The surface covered by the binder was a largely helical face of a HEPN domain-containing protein from Actinomycetes, with charged side chains scattered around nonpolar ones. The binder was a 92-residue minibinder. All structures and binding effects here were computed, not measured, and may be mistaken.

Target sequence: MKSDLDASYDRYKSGLSTVDIPLQEDLHKYMCIRLSGYLEQLLFEAVCGFINSVSGGPAKNFALSYFRRAPNLTPEALRDLVARFGEPWASELANFLDVDQRGNSLGNLMAVRNKVAHGQGYRGGQLNVATYKKLVDDLHSWVVQRMLA

Starting binder: RILRARFGSLTLAEAQELFRYVLRNFANDPDERGALEYLAEGLISRFEGGEVSPADVARALAFIIEDLASVYGKSDSAERIERELERILKRR

Co-folded model of the target and the binder:
């Protein structure tokens, strides 16, 4: 649900100034975890929705059972997933990720959960979270336009 | 919103217990739950290290708990969370 994520991001922004600066870092981490989780849910739901719309019967059931992927959606994993659907999507995704360093930003965002789980410092600030939110908005539009149109 | 008003009366241990309840019952992804648990431990360690007051940590945890409930919650999520909060408070 994109609208729930947007509301969560708005609460994060408006609430950030109400906590002490050391705790603001923890809210940045929280929002990054939420953003990365949304992207994985989006991709899973979009792929399943597309398969449901274009297939049926035992072939549909087999295809859906195959898409129980692990949650680490690196840029490489995303390219591989989309490439399974062939052209034009494979090339369009490659171009999408090359614009504005989206591939690098995606890799950094998707790694936040691992960094937090290992006790590693995440030094991102509000501007990094805003960059990740923009990436999520852009990828949401890319996916919806192609898989859920 | 109701949780935030009452959350200020919780100890950090009680707040952490409520946080784990919310994650266990509403967040489905084990990797996300693990990262969020580590985040909560990091918040608590800031208090133990003397970097922030316990009240500030409690406010940050309350924000996260309420946000998670609004995002992951089912139609009865507020009632279930309020019941767990009352159970935790009753043990005092």
């Amino acid at each position: 649900m994109k609208s729930d994520l947007d509301a969560s991001y708005d609460r994060y922004k408006s609430g950030l100034s109400t906590v002490d600066i050391p705790l603001q870092e923890d809210l940045h981490k929280y929002m990054c975890i939420r953003l990365s989780g949304y992207l994985e849910q989006l991709l899973f739901e979009a792929v399943c929705g597309f398969i449901n719309s274009v297939s049926g019967g035992p072939a549909k059931n087999f295809a859906l059972s195959y898409f129980r992927r692990a949650p680490n959606l690196t840029p490489e994993a995303l390219r591989d997933l989309v490439a399974r659907f062939g052209e034009p999507w494979a090339s369009e995704l490659a171009n999408f990720l090359d614009v504005d360093q989206r591939g690098n930003s995606l890799g950094n965002l998707m790694a936040v959960r691992n960094k937090v789980a290992h006790g590693q410092g995440y030094r991102g600030g509000q501007l990094n979270v805003a960059t990740y939110k923009k990436l999520v908005d852009d990828l949401h539009s890319w996916v919806v336009q192609r898989m859920l149109a | 919103r109701i949780l935030r008003a009452r959350f200020g009366s919780l100890t950090l241990a009680e707040a952490q217990e409520l946080f784990r309840y919310v994650l266990r019952n509403f967040a489905n992804d084990p990797d996300e739950r693990g990262a969020l648990e580590y985040l909560a431990e990091g918040l608590i360690s800031r208090f133990e290290g003397g970097e922030v007051s316990p009240a500030d940590v409690a406010r940050a945890l309350a924000f996260i708990i309420e946000d998670l409930a609004s995002v992951y919650g089912k139609s009865d999520s507020a009632e279930r969370i309020e019941r767990e909060l009352e159970r935790i408070l009753k043990r005092r």

Binder helix 3 lay along target D26, Y30 and I33, while helix 4 reached target R11, L27 and Y30. Each step mutated the reference, meaning the best binder so far, and was compared with it.

## Step 1: Four substitutions

In the starting binder, D29 formed a salt bridge with target R113, Y38 touched V116 and A117, L43 touched D26, and R46 paired with E25 and D26. After D29E/Y38H/L43S/R46K, predicted affinity was lower. Binder H38 and S43 gained hydrogen bonds, but the salt bridges to target R113 and E25 disappeared, possibly outweighing them.

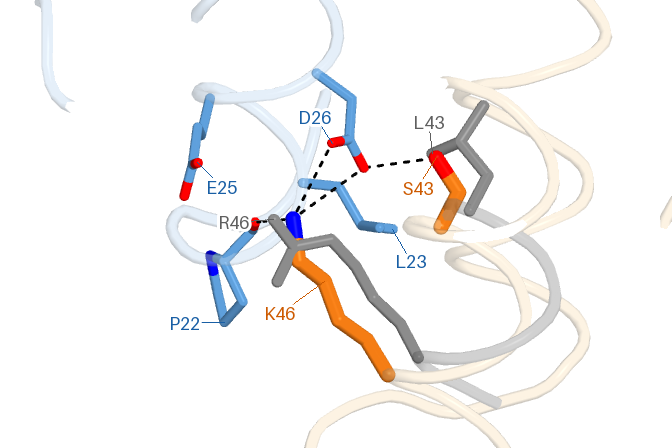
R46K and L43S near target P22, L23, E25 and D26, with old side chains gray, new ones orange and target residues blue. These views use one predicted model apiece and draw its polar contacts as dashes; some don't hold up in repeat predictions, and the text doesn't count them.

## Step 2: Position 63

Binder F63 rested against target R11, Y12, L27 and Y30. With F63V, affinity was expected to increase, and this became the reference. Valine kept only the L27 contact, while binder Y38 gained contacts with target H118 and G119. Removing the bulky ring may have let the binder settle more comfortably.

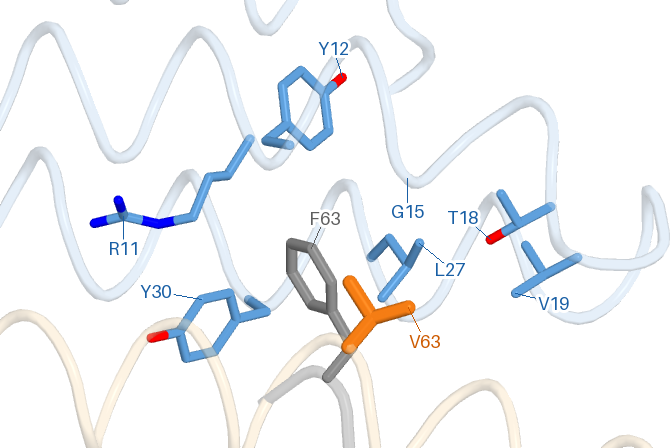
F63V among target R11, Y12, L27 and Y30.

## Step 3: Two alanines

Neither binder A27, in a loop, nor A40, in helix 3, touched the target steadily. A27V/A40L, placed in the reference, shifted predicted binding favorably and was carried forward. The new residues made no steady contacts either, so the interface did not explain the gain. Better packing within the binder was one possibility.

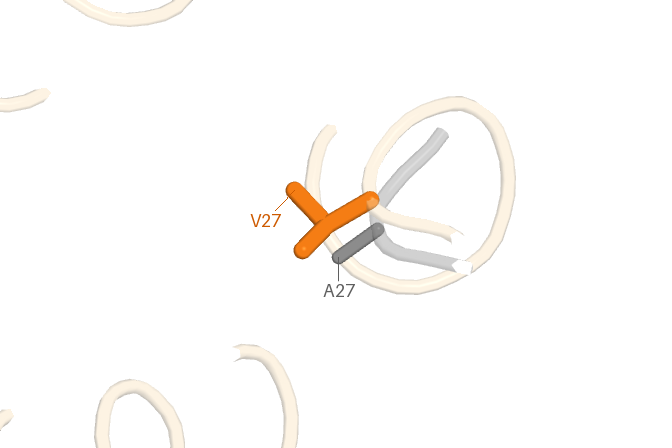
A27V, with no target residue near enough to draw.

## Step 4: Position 32

Binder E32, in helix 3, only grazed target I33, R34 and R113. After E32D, predicted affinity was much lower, even though aspartate formed a salt bridge with R113. The contacts did not account for this, although aspartate generally suits helices less well than glutamate.

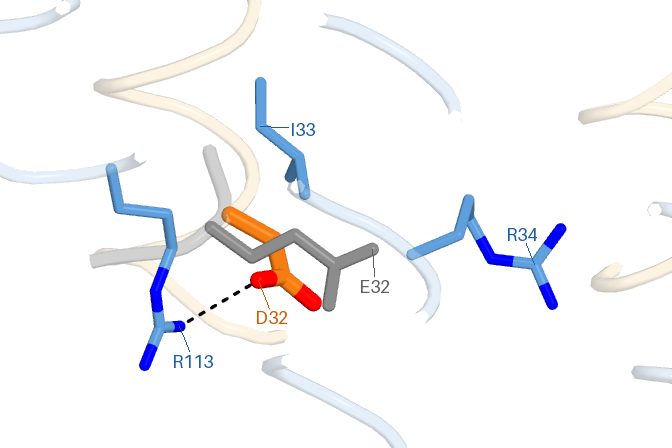
E32D beside target I33, R34 and R113.

## Step 5: Around target Y30

Binder L36 and L39 lay against target Y30, D67 hydrogen-bonded to S8 and Y30 and paired with R11 and R34, and E32 made only glancing contact. With E32D/L36R/L39A/D67N, affinity was expected to fall sharply. The complex could not be modelled reliably, leaving no new contacts to interpret. E32D had already been costly alone, so the others' shares were unknown.

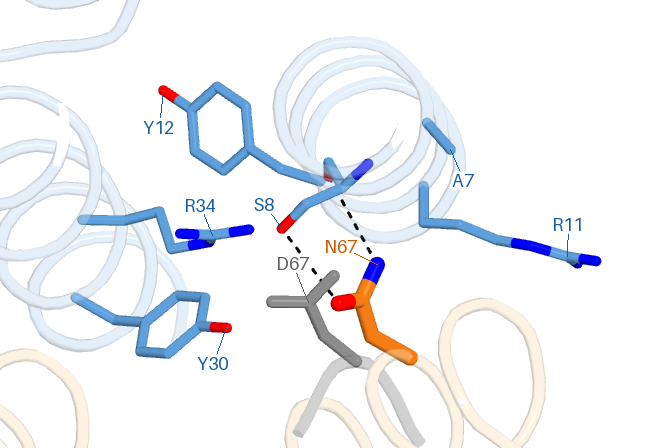
D67N near target S8, R11, Y30 and R34.

## Step 6: Helices 3 and 4

Binder L36 touched target Y30 and I33, L43 touched D26, I64 touched L27 and Y30, and E66 lay against R11. L36F/L43V/I64L/E66D shifted the reference's predicted binding unfavorably. The nonpolar replacements kept their partners, and F36 added target R34. However, the shorter D66 hardly reached R11, and binder K74 lost its salt bridge to target D4. Either loss could have contributed.

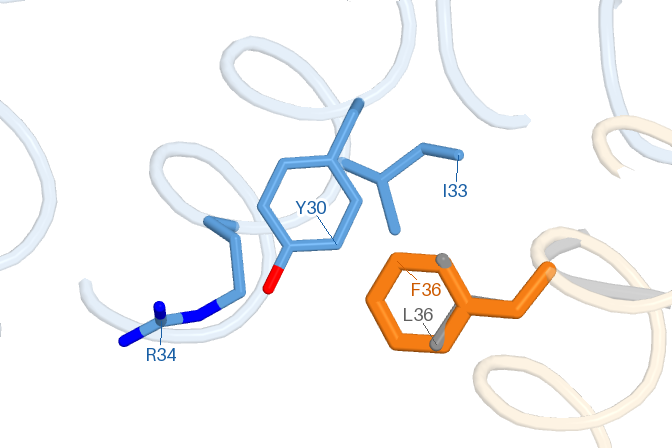
L36F beside target Y30, I33 and R34.

## Step 7: Around the target's D20 loop

Binder L43 touched target D26, V52 touched P22 and L23, D56 sat against the like-charged D20, and S70 brushed R11. After L43I/V52S/D56Q/S70H, predicted affinity was higher, and all four entered the reference.

Binder S52 hydrogen-bonded to target D20, Q56 bonded to the backbone of T18 and D20, H70 settled against R11, and I43 still touched D26. Trading charge repulsion for hydrogen bonds plausibly helped, though no mutation was isolated.

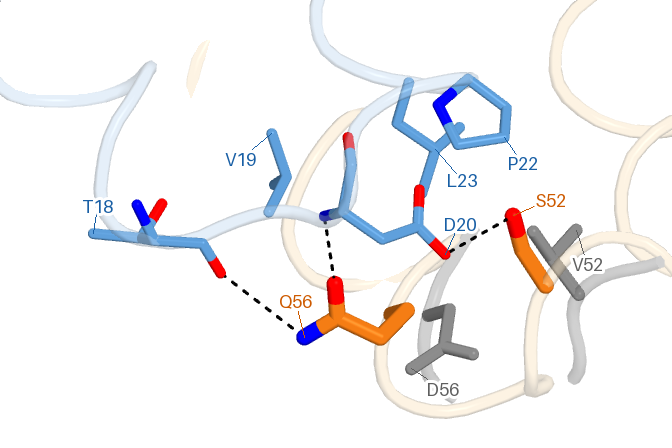
D56Q and V52S near target T18, V19, D20, P22 and L23.

## Step 8: Helix 3 and position 70

Binder A35 touched target I33, L39 touched D26, K29 and Y30, R46 paired with D26, and H70 met R11. With A35G/L39P/R46N/H70F, a large drop in affinity was expected. Binder N46 offered D26 only a hydrogen bond, G35 made little contact, and P39 shifted toward target I33. Glycine and proline both tend to destabilize helices, so helix 3 itself may have suffered.

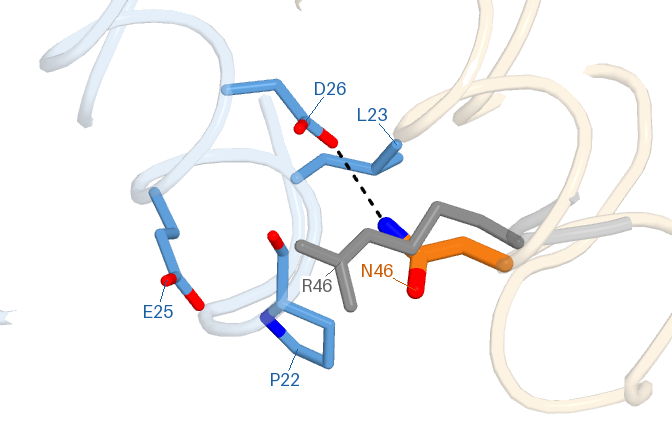
R46N near target P22, L23, E25 and D26.

## Step 9: Across the interface

Binder Y38 covered target V116, A117 and G119, I43 touched D26, I64 touched L27 and Y30, and D67 engaged S8, R11, Y30 and R34. Y38K/I43N/I64V/D67G, placed in the reference, greatly weakened predicted binding. Binder G67 lost all of aspartate's hydrogen bonds and salt bridges, a likely cost. Yet V64 also lost target L27 and N43 scarcely reached D26, so the cause could not be pinned down.

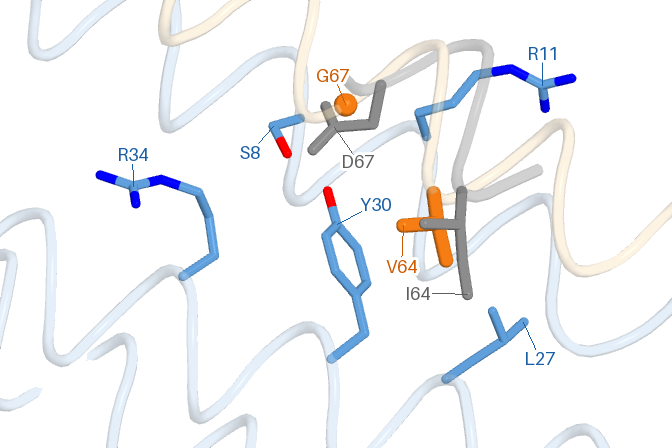
D67G and I64V near target S8, R11, L27, Y30 and R34.

## Step 10: Position 46

Binder R46 lay over target P22 and L23, hydrogen-bonding to the P22 backbone and pairing with D26. After R46L, predicted affinity was lower. Leucine kept the nonpolar contacts but neither polar one, suggesting that arginine's charged tip was useful despite target K29 nearby.

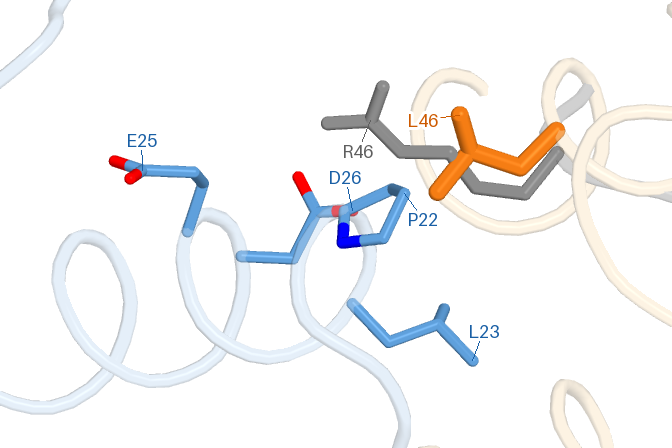
R46L near target P22, L23, E25 and D26.

## Step 11: Positions 28 and 36

Binder N28, in a loop, had no steady target partner, while L36 touched Y30 and I33. With N28S/L36F, affinity was expected to decrease. Binder S28 made no steady contact, and F36 again reached target R34. Binder K74 lost target D4 and Q56 lost its bond to T18, perhaps because the ring nudged the binder aside.

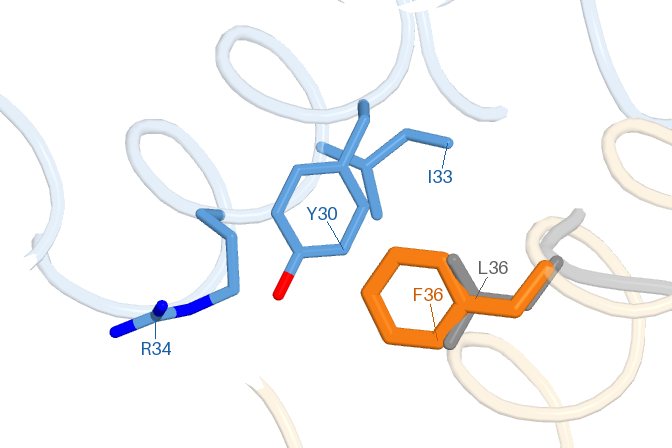
L36F against target Y30, I33 and R34.

## Step 12: Positions 38 and 69

Binder Y38 lay on target V116, A117 and G119, while A69 had no steady contact. Y38V/A69V left the reference's predicted binding about where it was and was not adopted. Binder V38 touched only A117, and V69 found no partner. The aromatic ring apparently contributed little.

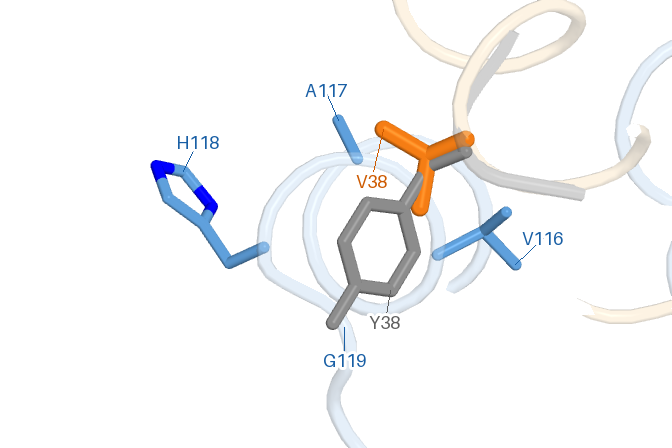
Y38V near target V116, A117, H118 and G119.

## Step 13: Positions 36 and 48

Binder L36 touched target Y30 and I33, while E48 made no steady contact. After L36F/E48R, predicted affinity was lower. Binder F36 kept both partners, R48 found none, and K74 again lost target D4. That loss accompanied every L36F variant, implicating the ring, although L36F was never tried alone.

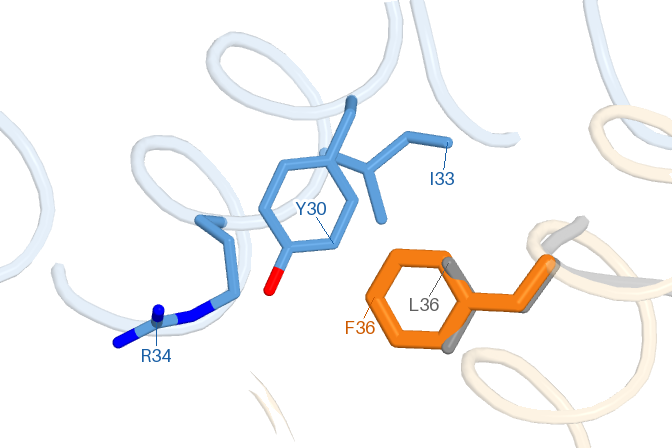
L36F near target Y30, I33 and R34.

## Step 14: Positions 39 and 66

Binder L39 touched target D26, K29 and Y30, and E66 touched R11. With L39E/E66D, affinity was expected to decline. Binder E39 paired with K29 but lost Y30 and put a negative charge beside D26, while D66 hardly reached R11. The new salt bridge probably could not offset these costs.

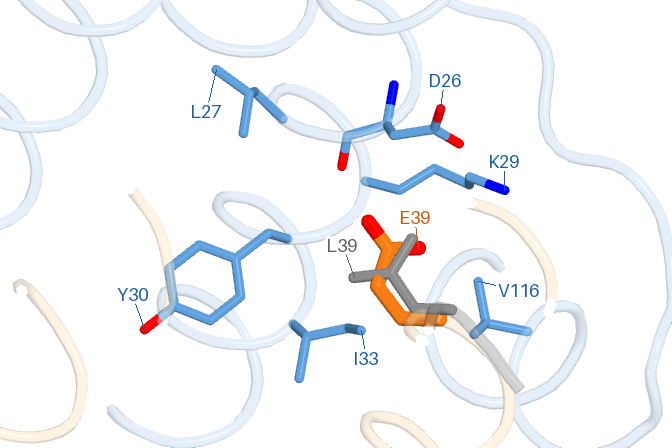
L39E among target D26, K29, Y30 and I33.

## Step 15: Position 57

Binder V57, in helix 4, rested on target L23. V57D, placed in the reference, shifted predicted binding very unfavorably. Aspartate made little contact with L23, and binder R46 lost its hold on target P22. A charge beside leucine likely gave up favorable contact with water for little in return.

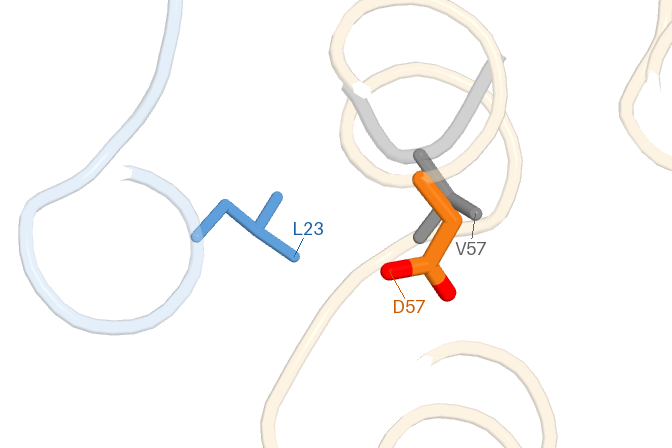
V57D beside target L23.

## Step 16: Position 38

Binder Y38 contacted target V116, A117 and G119. After Y38I, predicted affinity was about the same, and the reference kept tyrosine. Isoleucine retained V116 and A117, again suggesting that a smaller nonpolar side chain sufficed here.

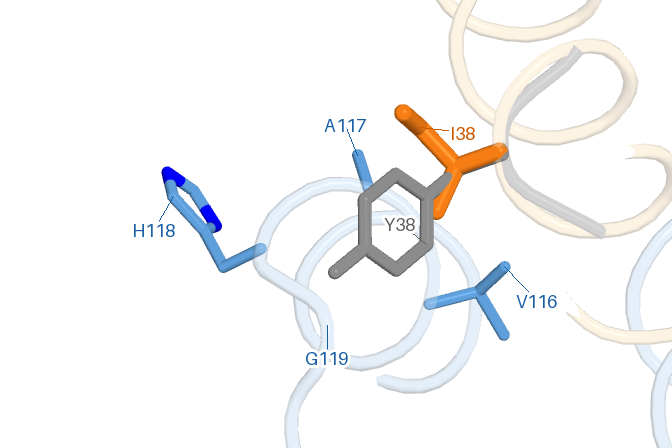
Y38I near target V116, A117, H118 and G119.

## Step 17: Position 39

Binder L39 sat among target D26, K29 and Y30. With L39W, affinity was expected to drop steeply. Tryptophan hydrogen-bonded to the D26 backbone and reached I33, but binder V63 lost target L27 and E66 lost R11. The large ring may have pushed helix 4 away from its partners.

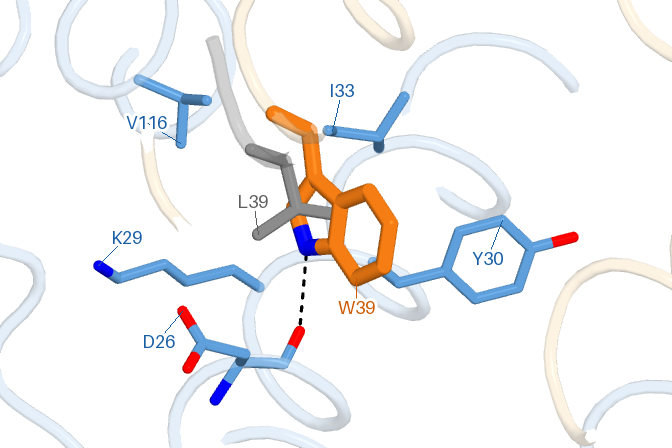
L39W among target D26, K29, Y30, I33 and V116.

## Step 18: Position 52

Binder S52, in a loop, hydrogen-bonded to target D20 and touched L23. S52A shifted the reference's predicted binding unfavorably. Alanine kept L23 but lacked the hydroxyl that bonded to D20, and binder V57 lost its L23 contact. The hydrogen bond probably helped hold this end of the interface in place.

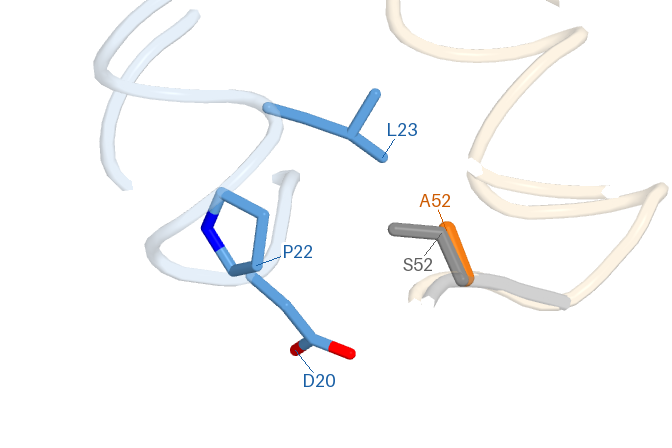
S52A near target D20, P22 and L23.

## What the predictions favored

The best design came from step 7 and carried A27V/A40L/L43I/V52S/D56Q/F63V/S70H. Its interface was modelled with confidence, and it was predicted to bind far better than the start.

Final binder: RILRARFGSLTLAEAQELFRYVLRNFVNDPDERGALEYLLEGIISRFEGGESSPAQVARALAVIIEDLAHVYGKSDSAERIERELERILKRR

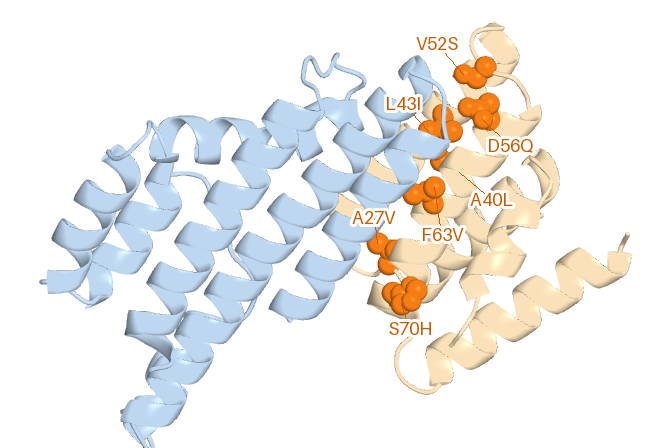
The final complex, with the target pale blue, the binder pale orange and side chains that differ from the start as orange spheres.

The predictions favored moderately sized nonpolar side chains against target L23, L27, Y30 and I33, supplied by binder L36, L39, V57, V63 and I64. Around these they favored well-matched polar partners, with binder R46 at target D26 and S52 at D20. Binder Q56 along the target's loop backbone and D67 among S8, R11, Y30 and R34 also appeared useful, though neither was tested alone. Binder position 38 tolerated smaller nonpolar residues.

The predictions argued against large rings at binder positions 39 and 63, and probably 36, and against aspartate at 32 or 57. Less directly, they disfavored acids facing target D20 or D26, and glycine or proline in the contacting helices. On this surface, fit seemed to matter more than added contacts.